Fitting a nanobody to an inorganic diphosphatase

A protein surface that mixes greasy and charged groups poses an awkward problem: a binder has to cover the hydrocarbon without stranding polar atoms away from water. This site, on an inorganic diphosphatase from Acidobacteriota, offered a helix with exposed isoleucine and leucine, flanked by loops rich in aspartate, glutamate and serine. The binder was a 122-residue nanobody.

Target sequence: MEKKALADPSRIQPYDESGTLQVVIETPKGSRNKYAFDHARAVIVLKKVLPSGMVFPFDFGFVPSTLAEDGDPIDVLVLMDEPAFPSCVLEARIIGVIEGEDVLEGGGTQRNDRLVAVAMMSDAYEDVGSVADLPAQLLRSIEQFFSNYPKVLSGKAYNLLGTKGILEANTLIKSAQRLYSDRPSAH

Starting nanobody: QVQLQESGGGLVQAGGSLRLSCAASGNISLVYFEGWYRQAPGKERELVAGIILGVFPIYADSVKGRFTISRDNAKNTVYLQMNSLKPEDTAVYYCAVLVLEIGEEPSWTDYWGQGTQVTVSS

Predicted starting complex, target first:
């Protein structure tokens, strides 16, 4: 039996026909609460609460129908002036990627890269074509958030490897689309 | 479906200038990025300059003020004017474009030139 759901990201492609990235927002800009989509139940859940004074610097979500090394869809930070709400689907354009890796228990590492994008429907960042166009202090604050964020939430370290442009971001998405397409299915 | 033809590399003394060209042909629908990357021996490939969505020129910090990217729409050609060249600019320079391709699902495909050597002697 197949049912349509309003918040079922399995029905959303990563790009629309115009080449615009589709993003499901999980945690809004300014939130101390980390919300995440529970794919099994198709709902948003409260995962963690950040310490007082620590908030998400911009809306954070995922690109549907993608799969990263950690088994989750690819994460994306979406720049706009007004926060969206959890489960909002919005259209964005990619401006770069924050590359990094989680330090695993036992000393290994696992890549955990995060896209950076601008919301298409917002004028706030309409003049930004690339992460290189962002004010340096803003980019540094985003990088510092993600460097500290995993330690605060789960005690694990995160090694920032750098922030790269659109072509590197596209390589990540294409790899994640391919991994999703190659996943085992319950047919 | 996109072909890139690079030209303009070579050997130049420090303080000199070179102009790189990249002509694109084939089935080109929408271009998200067009520009230049470079790779020195033992280093990762890095952005030099590009034009995003046909309107946003971007530059690596190391080349700002010395390099200028431009586009001739009639020739579908991107130029990189490199002035005040330094020995650290020595690298293979690659033209790159990111083009929307519509197939089973829409995606952005990168195309790369074969590279042209730029060597700046001291």
């Amino acid at each position: 039996m197949e049912k349509k759901a309003l918040a079922d990201p399995s029905r959303i492609q990563p790009y629309d026909e115009s080449g615009t990235l589709q993003v499901v927002i999980e945690t809004p800009k300014g939130s101390r609460n980390k919300y995440a989509f529970d794919h099994a139940r198709a709902v948003i859940v409260l995962k963690k609460v950040l310490p007082s004074g620590m908030v998400f610097p911009f809306d954070f979500g995922f690109v549907p129908s993608t799969l990263a090394e950690d088994g989750d869809p690819i994460d994306v930070l979406v720049l706009m002036d007004e926060p969206a709400f959890p489960s909002c689907v919005l259209e964005a354009r990619i401006i770069g990627v924050i590359e990094g890796e989680d330090v695993l228990e036992g000393g290994g590492t696992q890549r955990n890269d995060r896209l950076v994008a601008v919301a298409m429907m917002s004028d706030a960042y309409e003049d930004v074509g690339s992460v290189a166009d962002l004010p340096a202090q803003l980019l540094r604050s985003i990088e510092q958030f993600f460097s500290n964020y995993p330690k605060v939430l789960s005690g694990k370290a995160y090694n920032l490897l750098g922030t790269k442009g659109i072509l590197e971001a596209n390589t990540l998405i294409k790899s994640a689309q391919r991994l999703y397409s190659d996943r085992p299915s319950a047919h | 479906q996109v072909q890139l033809q690079e030209s303009g590399g070579g050997l130049v003394q420090a303080g000199g200038s070179l102009r790189l060209s990249c002509a694109a042909s084939g089935n080109i629908s929408l271009v998200y990025f067009e520009g230049w990357y470079r790779q020195a021996p033992g280093k990762e490939r890095e952005l030099v300059a590009g034009i995003i969505l046909g309107v946003f020129p971007i530059y690596a910090d190391s080349v700002k003020g010395r390099f200028t990217i431009s586009r001739d729409n009639a020739k579908n050609t991107v130029y990189l004017q490199m002035n005040s060249l330094k020995p650290e600019d020595t690298a293979v320079y690659y033209c790159a474009v990111l083009v929307l391709e519509i197939g089973e699902e829409p995606s952005w495909t990168d195309y790369w030139g074969q590279g042209t050597q730029v060597t700046v002697s001291s």

Residues are numbered sequentially along each chain, not by an antibody scheme. Nothing was measured in a lab: every structure and effect was computed. A script chose the substitutions, and each variant was built on and compared with the baseline, the best design up to that point.

The first variant combined Tyr32→Val, Ile52→Asn and Glu105→Leu. The binder's Tyr32, in CDR1, lay against target Arg93 and Ile166 and hydrogen-bonded to the Ile94 backbone. Ile52, in CDR2, met target Gly129 and Ile166, while Glu105, in CDR3, grazed target Gln13 and Gln177. These changes likely made a much looser binder, which the model could not place reliably. Losing the tyrosine's hydrogen bond or putting an amide beside Ile166 could each have contributed.

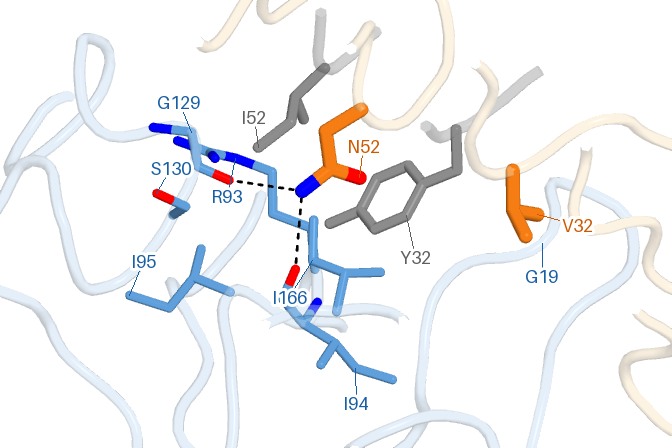
Ile52→Asn and Tyr32→Val near target Arg93, Ile94, Gly129 and Ile166, with old side chains gray, new ones orange and target residues blue. In every panel, a dashed line is a polar contact in that particular model; only those that persist from model to model count as bonds in the text.

Ala96→Tyr replaced a small residue at the base of CDR3 that only brushed target Leu167. Bearing this substitution, the binder was predicted to bind far less strongly. No dependable arrangement emerged, suggesting there was no room for a ring.

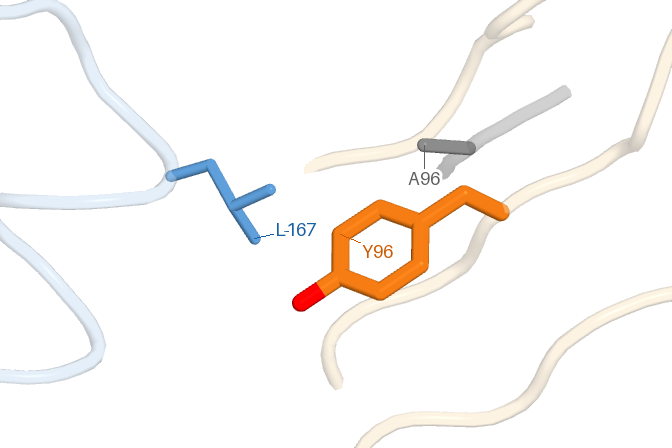
Ala96→Tyr beside target Leu167.

Ile52→Val trimmed one carbon from the side chain facing target Gly129 and Ile166. Following this change, the complex showed improved predicted binding, and the variant became the baseline. Valine kept the Ile166 contact, and the binder's Pro106 gained one with target Tyr15. A shorter nonpolar group may have let the binder settle more comfortably.

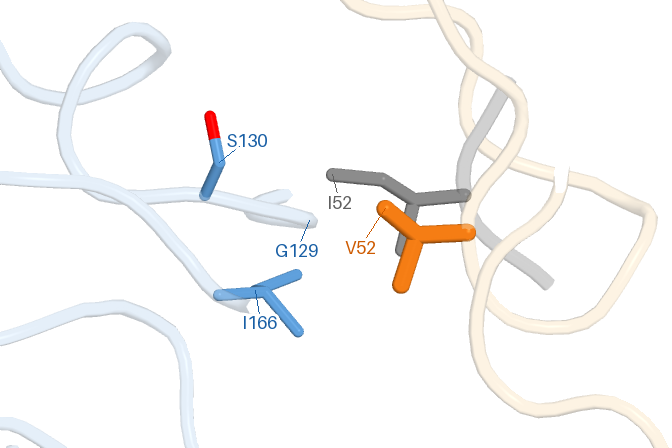
Ile52→Val near target Gly129, Ser130 and Ile166.

Val52→Asp put a carboxylate where valine touched target Ile166. This binder was computed to bind far more weakly than the baseline and had no well-defined position. Aspartate is close to valine in size, so the likely cost was burying a charge against hydrocarbon.

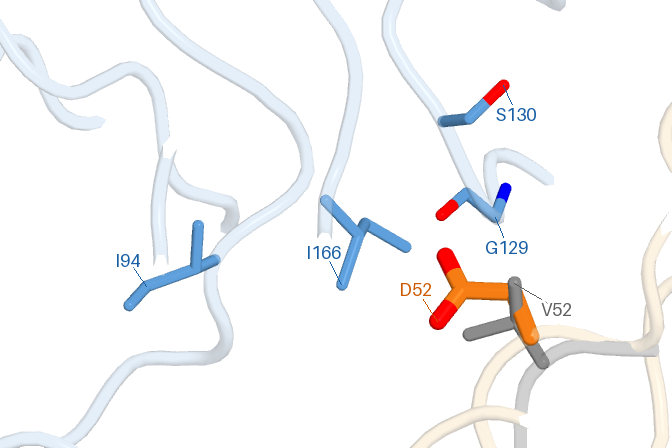
Val52→Asp, laid onto the earlier design's pose, near target Ile94, Gly129, Ser130 and Ile166.

Phe56→Tyr, Leu100→Phe and Trp108→Ala came together. Phe56, in CDR2, covered target Arg93 and the loop from Glu126 to Gly129. In CDR3, Leu100 touched target Ser18 and Gly19, while Trp108 lay on Tyr15 and Gly19 and hydrogen-bonded to the Gly19 backbone. The trio likely loosened binding greatly. Tyr56 retained only Arg93, Phe100 met Tyr15 and Gly19, and Ala108 kept just a backbone hydrogen bond to Asn170. A new salt bridge from binder Lys64 to target Asp133 apparently could not offset the weakened hold on both loops.

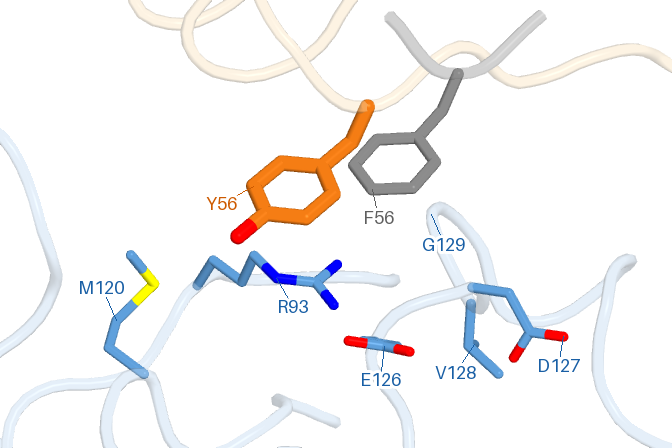
Phe56→Tyr near target Arg93, Met120 and the Glu126–Gly129 loop.

Another variant carried Ile58→Leu, Glu104→His and Pro106→Asn. Ile58 touched target Ser130, Glu104 skimmed Gln13, and Pro106 rested on Tyr15, Asp16 and Glu17, with a backbone hydrogen bond to Gln177. With these substitutions, the binder was expected to bind more strongly, and all three were carried forward. Leu58 still met Ser130, and His104 had no lasting partner. Asn106 kept the Tyr15 and Gln177 interactions and added hydrogen bonds to the backbone of Tyr15 and Asp16. An amide suits exposed backbone, making this a plausible explanation, though it was never isolated.

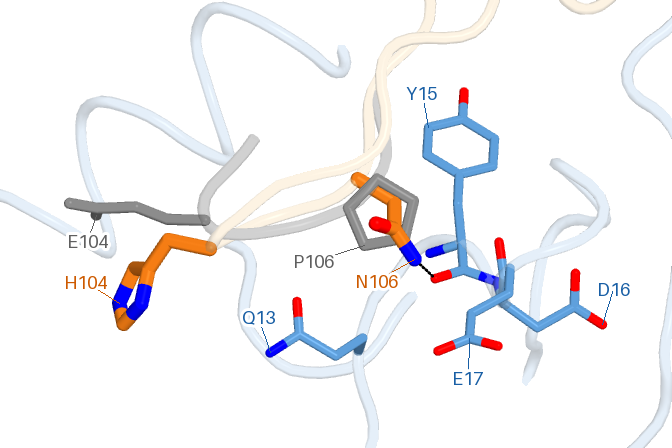
Pro106→Asn and Glu104→His near target Gln13, Tyr15, Asp16 and Glu17.

Leu100→Met and Glu105→Asp altered residues resting on target Ser18 and Gly19, and on Gln177, respectively. The modelled complex showed impaired binding. Met100 held only Gly19, and Asp105 traded Gln177 for a hydrogen bond to Ser181. That bond, probably exposed to water, may have been worth less than the packing given up.

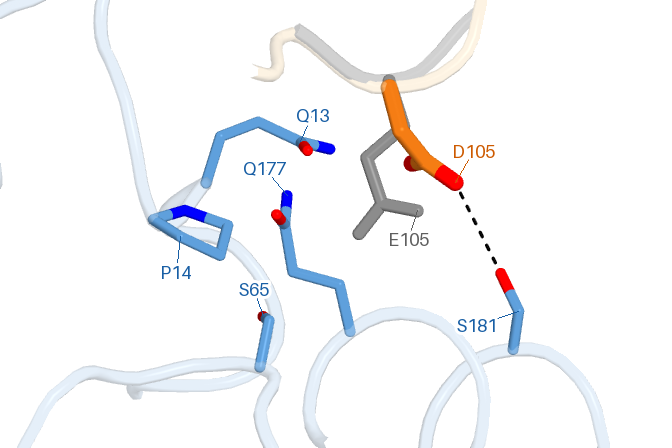
Glu105→Asp near target Gln13, Gln177 and Ser181.

Glu105→Leu, Asn106→Thr and Trp108→Gly changed the CDR3 residues that engaged target Gln177 and the loop from Tyr15 to Gly19. This binder was predicted to bind much more weakly than the baseline. Leu105 made only glancing contacts, Thr106 lost the bonds to the Tyr15 and Asp16 backbone, and Gly108 offered only backbone bonds to Asn170 and Lys174. The binder's Phe56 also left target Asp127 to Gly129, hinting that a weaker CDR3 grip shifted the whole nanobody.

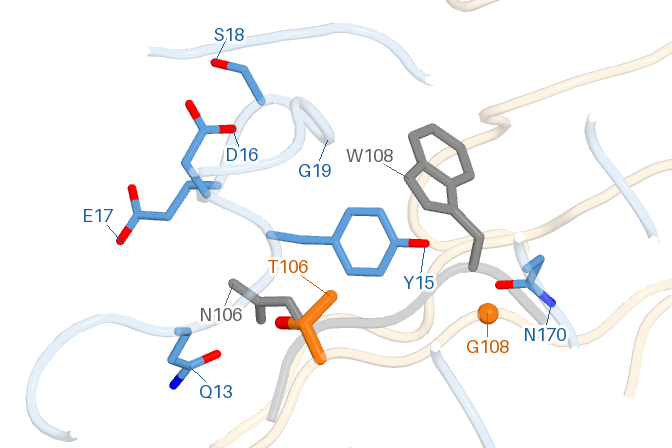
Asn106→Thr and Trp108→Gly near target Gln13, the Tyr15–Gly19 loop and Asn170.

Tyr32→Phe, Leu98→Ala and Trp108→Asp involved the hydroxyl bonded to target Ile94, a CDR3 leucine against target Leu167 and Asn170, and the ring on target Tyr15. Together they likely made a far looser binder, and no trustworthy complex appeared. Each removed a hydrogen-bonding group or nonpolar bulk, so the loss could not be pinned on one.

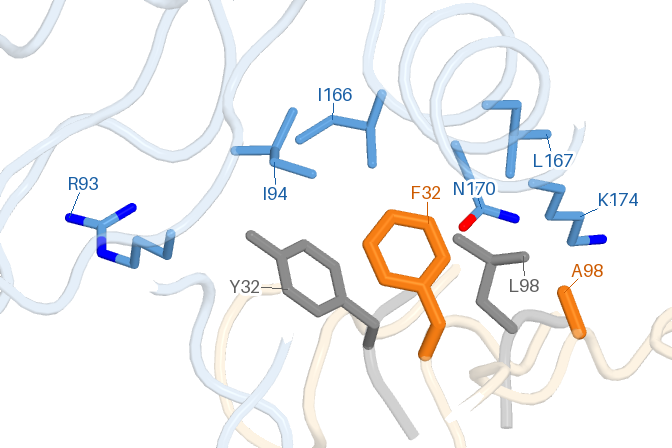
Tyr32→Phe and Leu98→Ala near target Arg93, Ile94, Ile166, Leu167 and Asn170.

Phe56→Asn came with Pro57→Ala and Asp110→Gly. Phe56 covered target Arg93 and Glu126 to Gly129, Pro57 had no stable partner, and Asp110 just reached target Leu167. Bearing these substitutions, the binder was computed to bind far less strongly, and its placement was uncertain. Asparagine may have been too small and polar to cover the loop, or the other changes may have made the binder's loops floppier.

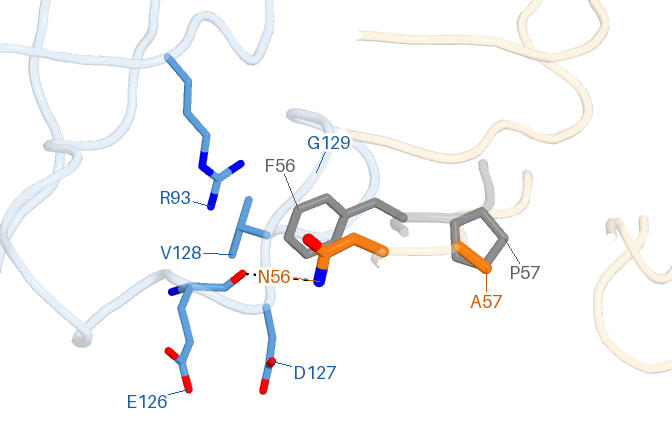
Phe56→Asn and Pro57→Ala near target Arg93 and the Glu126–Gly129 loop.

Phe56→Trp enlarged the ring over that same target patch. The complex showed essentially unchanged predicted binding, and the baseline stayed. Trp56 touched Arg93 and Asp127 to Gly129 and hydrogen-bonded to the Asp127 backbone, but lost Glu126. The position apparently had room for more bulk without rewarding it.

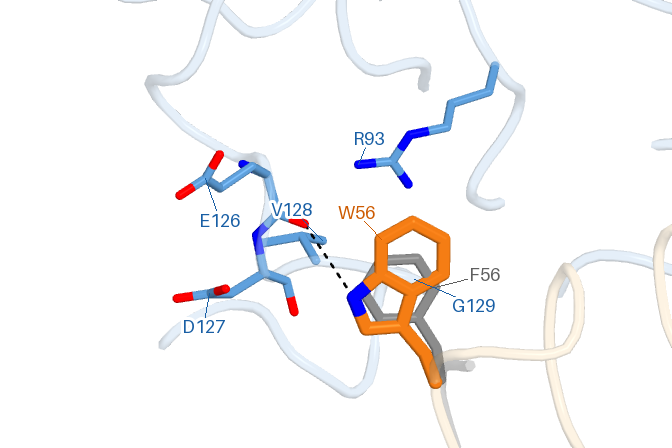
Phe56→Trp near target Arg93 and the Glu126–Gly129 loop.

Phe56→Leu and Pro57→Leu replaced that ring and its neighbor, which had no regular contact with the target. This binder was predicted to bind more strongly than the baseline and took its place. Leu56 touched only target Asp127 and Gly129, and Leu57 remained unengaged. However, the binder's Tyr32 regained target Arg93, and its Phe33 and Val52 closed on Ile166. Either substitution may have allowed a closer approach to the helix.

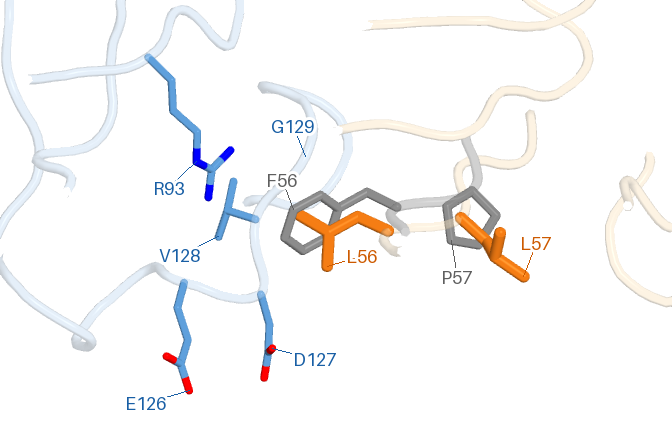
Phe56→Leu and Pro57→Leu near target Arg93 and the Glu126–Gly129 loop.

Leu56→Ile, Leu98→Val and Asn106→Glu changed contacts with target Asp127 and Gly129, with Leu167 and Asn170, and with the Tyr15 and Asp16 backbone, respectively. They likely loosened binding drastically, leaving the model unsure where the binder sat. Glutamate cannot donate hydrogen bonds as asparagine does and would have faced acidic Asp16 and Glu17, though the reshaped nonpolar side chains could also have mattered.

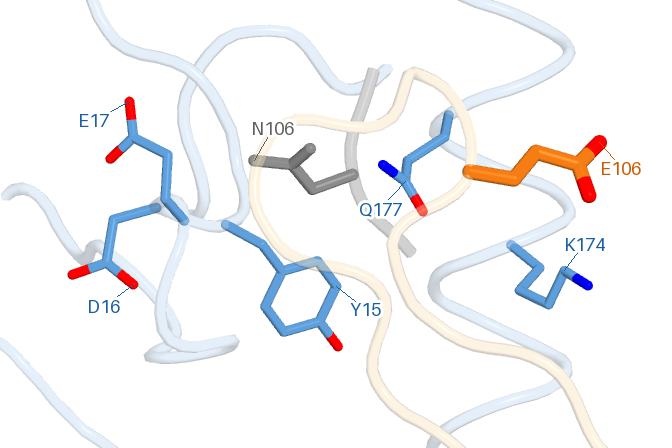
Asn106→Glu, laid onto the earlier design's pose, near target Tyr15, Asp16, Glu17, Lys174 and Gln177.

Val52→Glu and Leu98→Glu put charges where valine met target Gly129 and Ile166 and leucine met Leu167 and Asn170. With both, the binder was expected to bind much less strongly. It adopted a different pose, with Glu52 scarcely reaching Leu167 and Glu98 forming salt bridges to target Lys174 and Arg178. Those ion pairs seemingly could not replace the nonpolar fit around the helix.

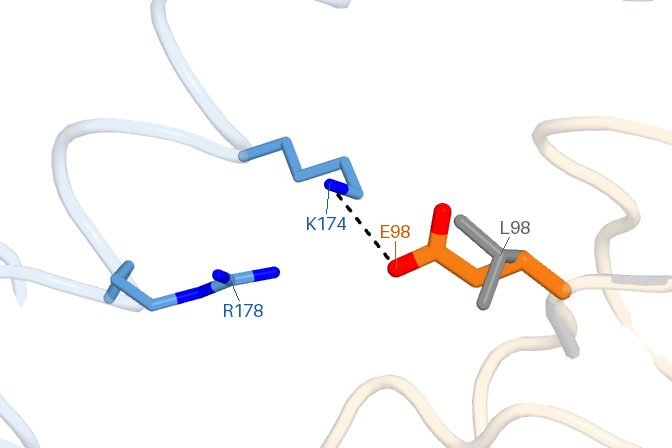
Leu98→Glu, with the old binder laid onto the new pose, near target Lys174 and Arg178.

Tyr32→Lys, Leu58→Tyr and Leu100→Met altered the contacts with target Arg93, Ile94 and Ile166, with Gly129 and Ser130, and with Ser18 and Gly19, respectively. The modelled complex showed severely impaired binding. Lys32 only brushed target Tyr15 and Gly19, Tyr58 moved to Ala132, and Met100 hardly met Gly19. Lysine may have been unwelcome beside Arg93, but it was not tested alone.

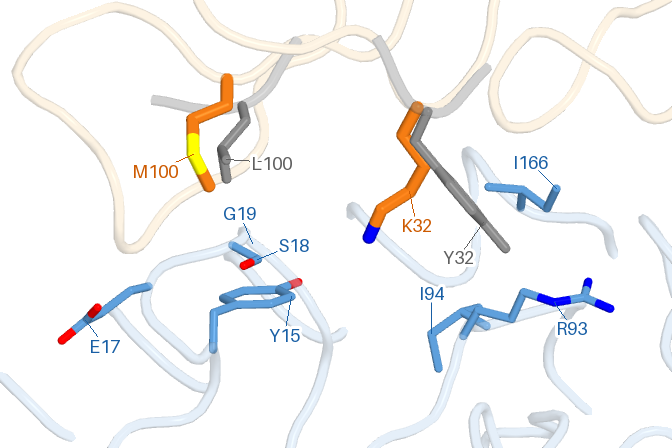
Tyr32→Lys and Leu100→Met near target Tyr15, Ser18, Gly19, Arg93, Ile94 and Ile166.

Tyr32→Ile and Phe33→Ala removed the CDR1 rings that together covered target Arg93, Ile166 and Leu167. This binder was computed to bind far more weakly than the baseline. Ile32 turned to target Gly19, Ala33 made no consistent contact, and Val52 lost Gly129 and Ile166. The rings probably helped seat CDR2 as well as covering the helix themselves.

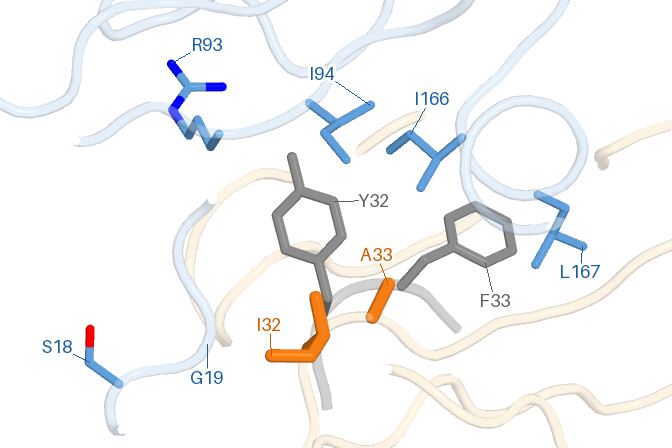
Tyr32→Ile and Phe33→Ala near target Gly19, Arg93, Ile94, Ile166 and Leu167.

The best design overall carried Ile52→Val, Phe56→Leu, Pro57→Leu, Ile58→Leu, Glu104→His and Pro106→Asn. It had a confidently modelled interface and was predicted to bind far better than the starting nanobody.

Final nanobody: QVQLQESGGGLVQAGGSLRLSCAASGNISLVYFEGWYRQAPGKERELVAGIVLGVLLLYADSVKGRFTISRDNAKNTVYLQMNSLKPEDTAVYYCAVLVLEIGHENSWTDYWGQGTQVTVSS

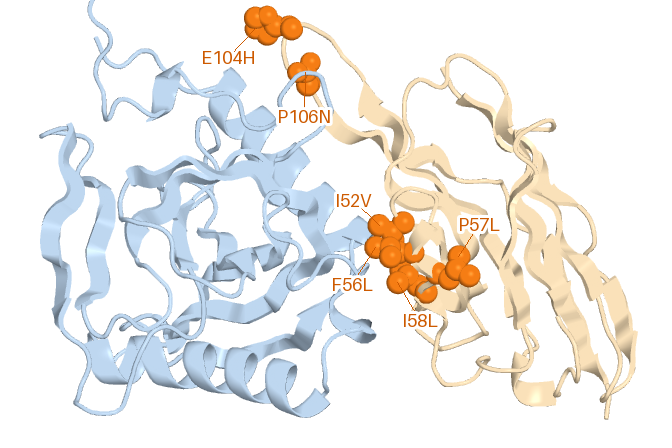
The whole final complex, with the target pale blue, the binder pale orange and side chains that differ from the start as orange spheres.

The predictions favored a nonpolar cover for target Ile166 and Leu167, supplied by the binder's Tyr32, Phe33, Tyr37, Val52, Leu98 and Trp112, with Tyr32 also bonding to the Ile94 backbone. Position 52 did best with a small hydrophobic side chain. Over the target's Asp127–Ser130 loop, leucines at binder positions 56 and 58 sufficed. Along the Tyr15–Gly19 loop, the favored design used Leu100 for packing, and Asn106 and Trp108 for hydrogen bonds to the target backbone.

The clearest things to avoid were a negative charge at position 52 and a bulky ring at 96. Every variant that replaced Tyr32, Leu98 or Trp108 was also predicted to bind far worse, although always alongside other substitutions. On this surface, the predictions favored snug nonpolar packing and neutral hydrogen bonds to backbone over added salt bridges.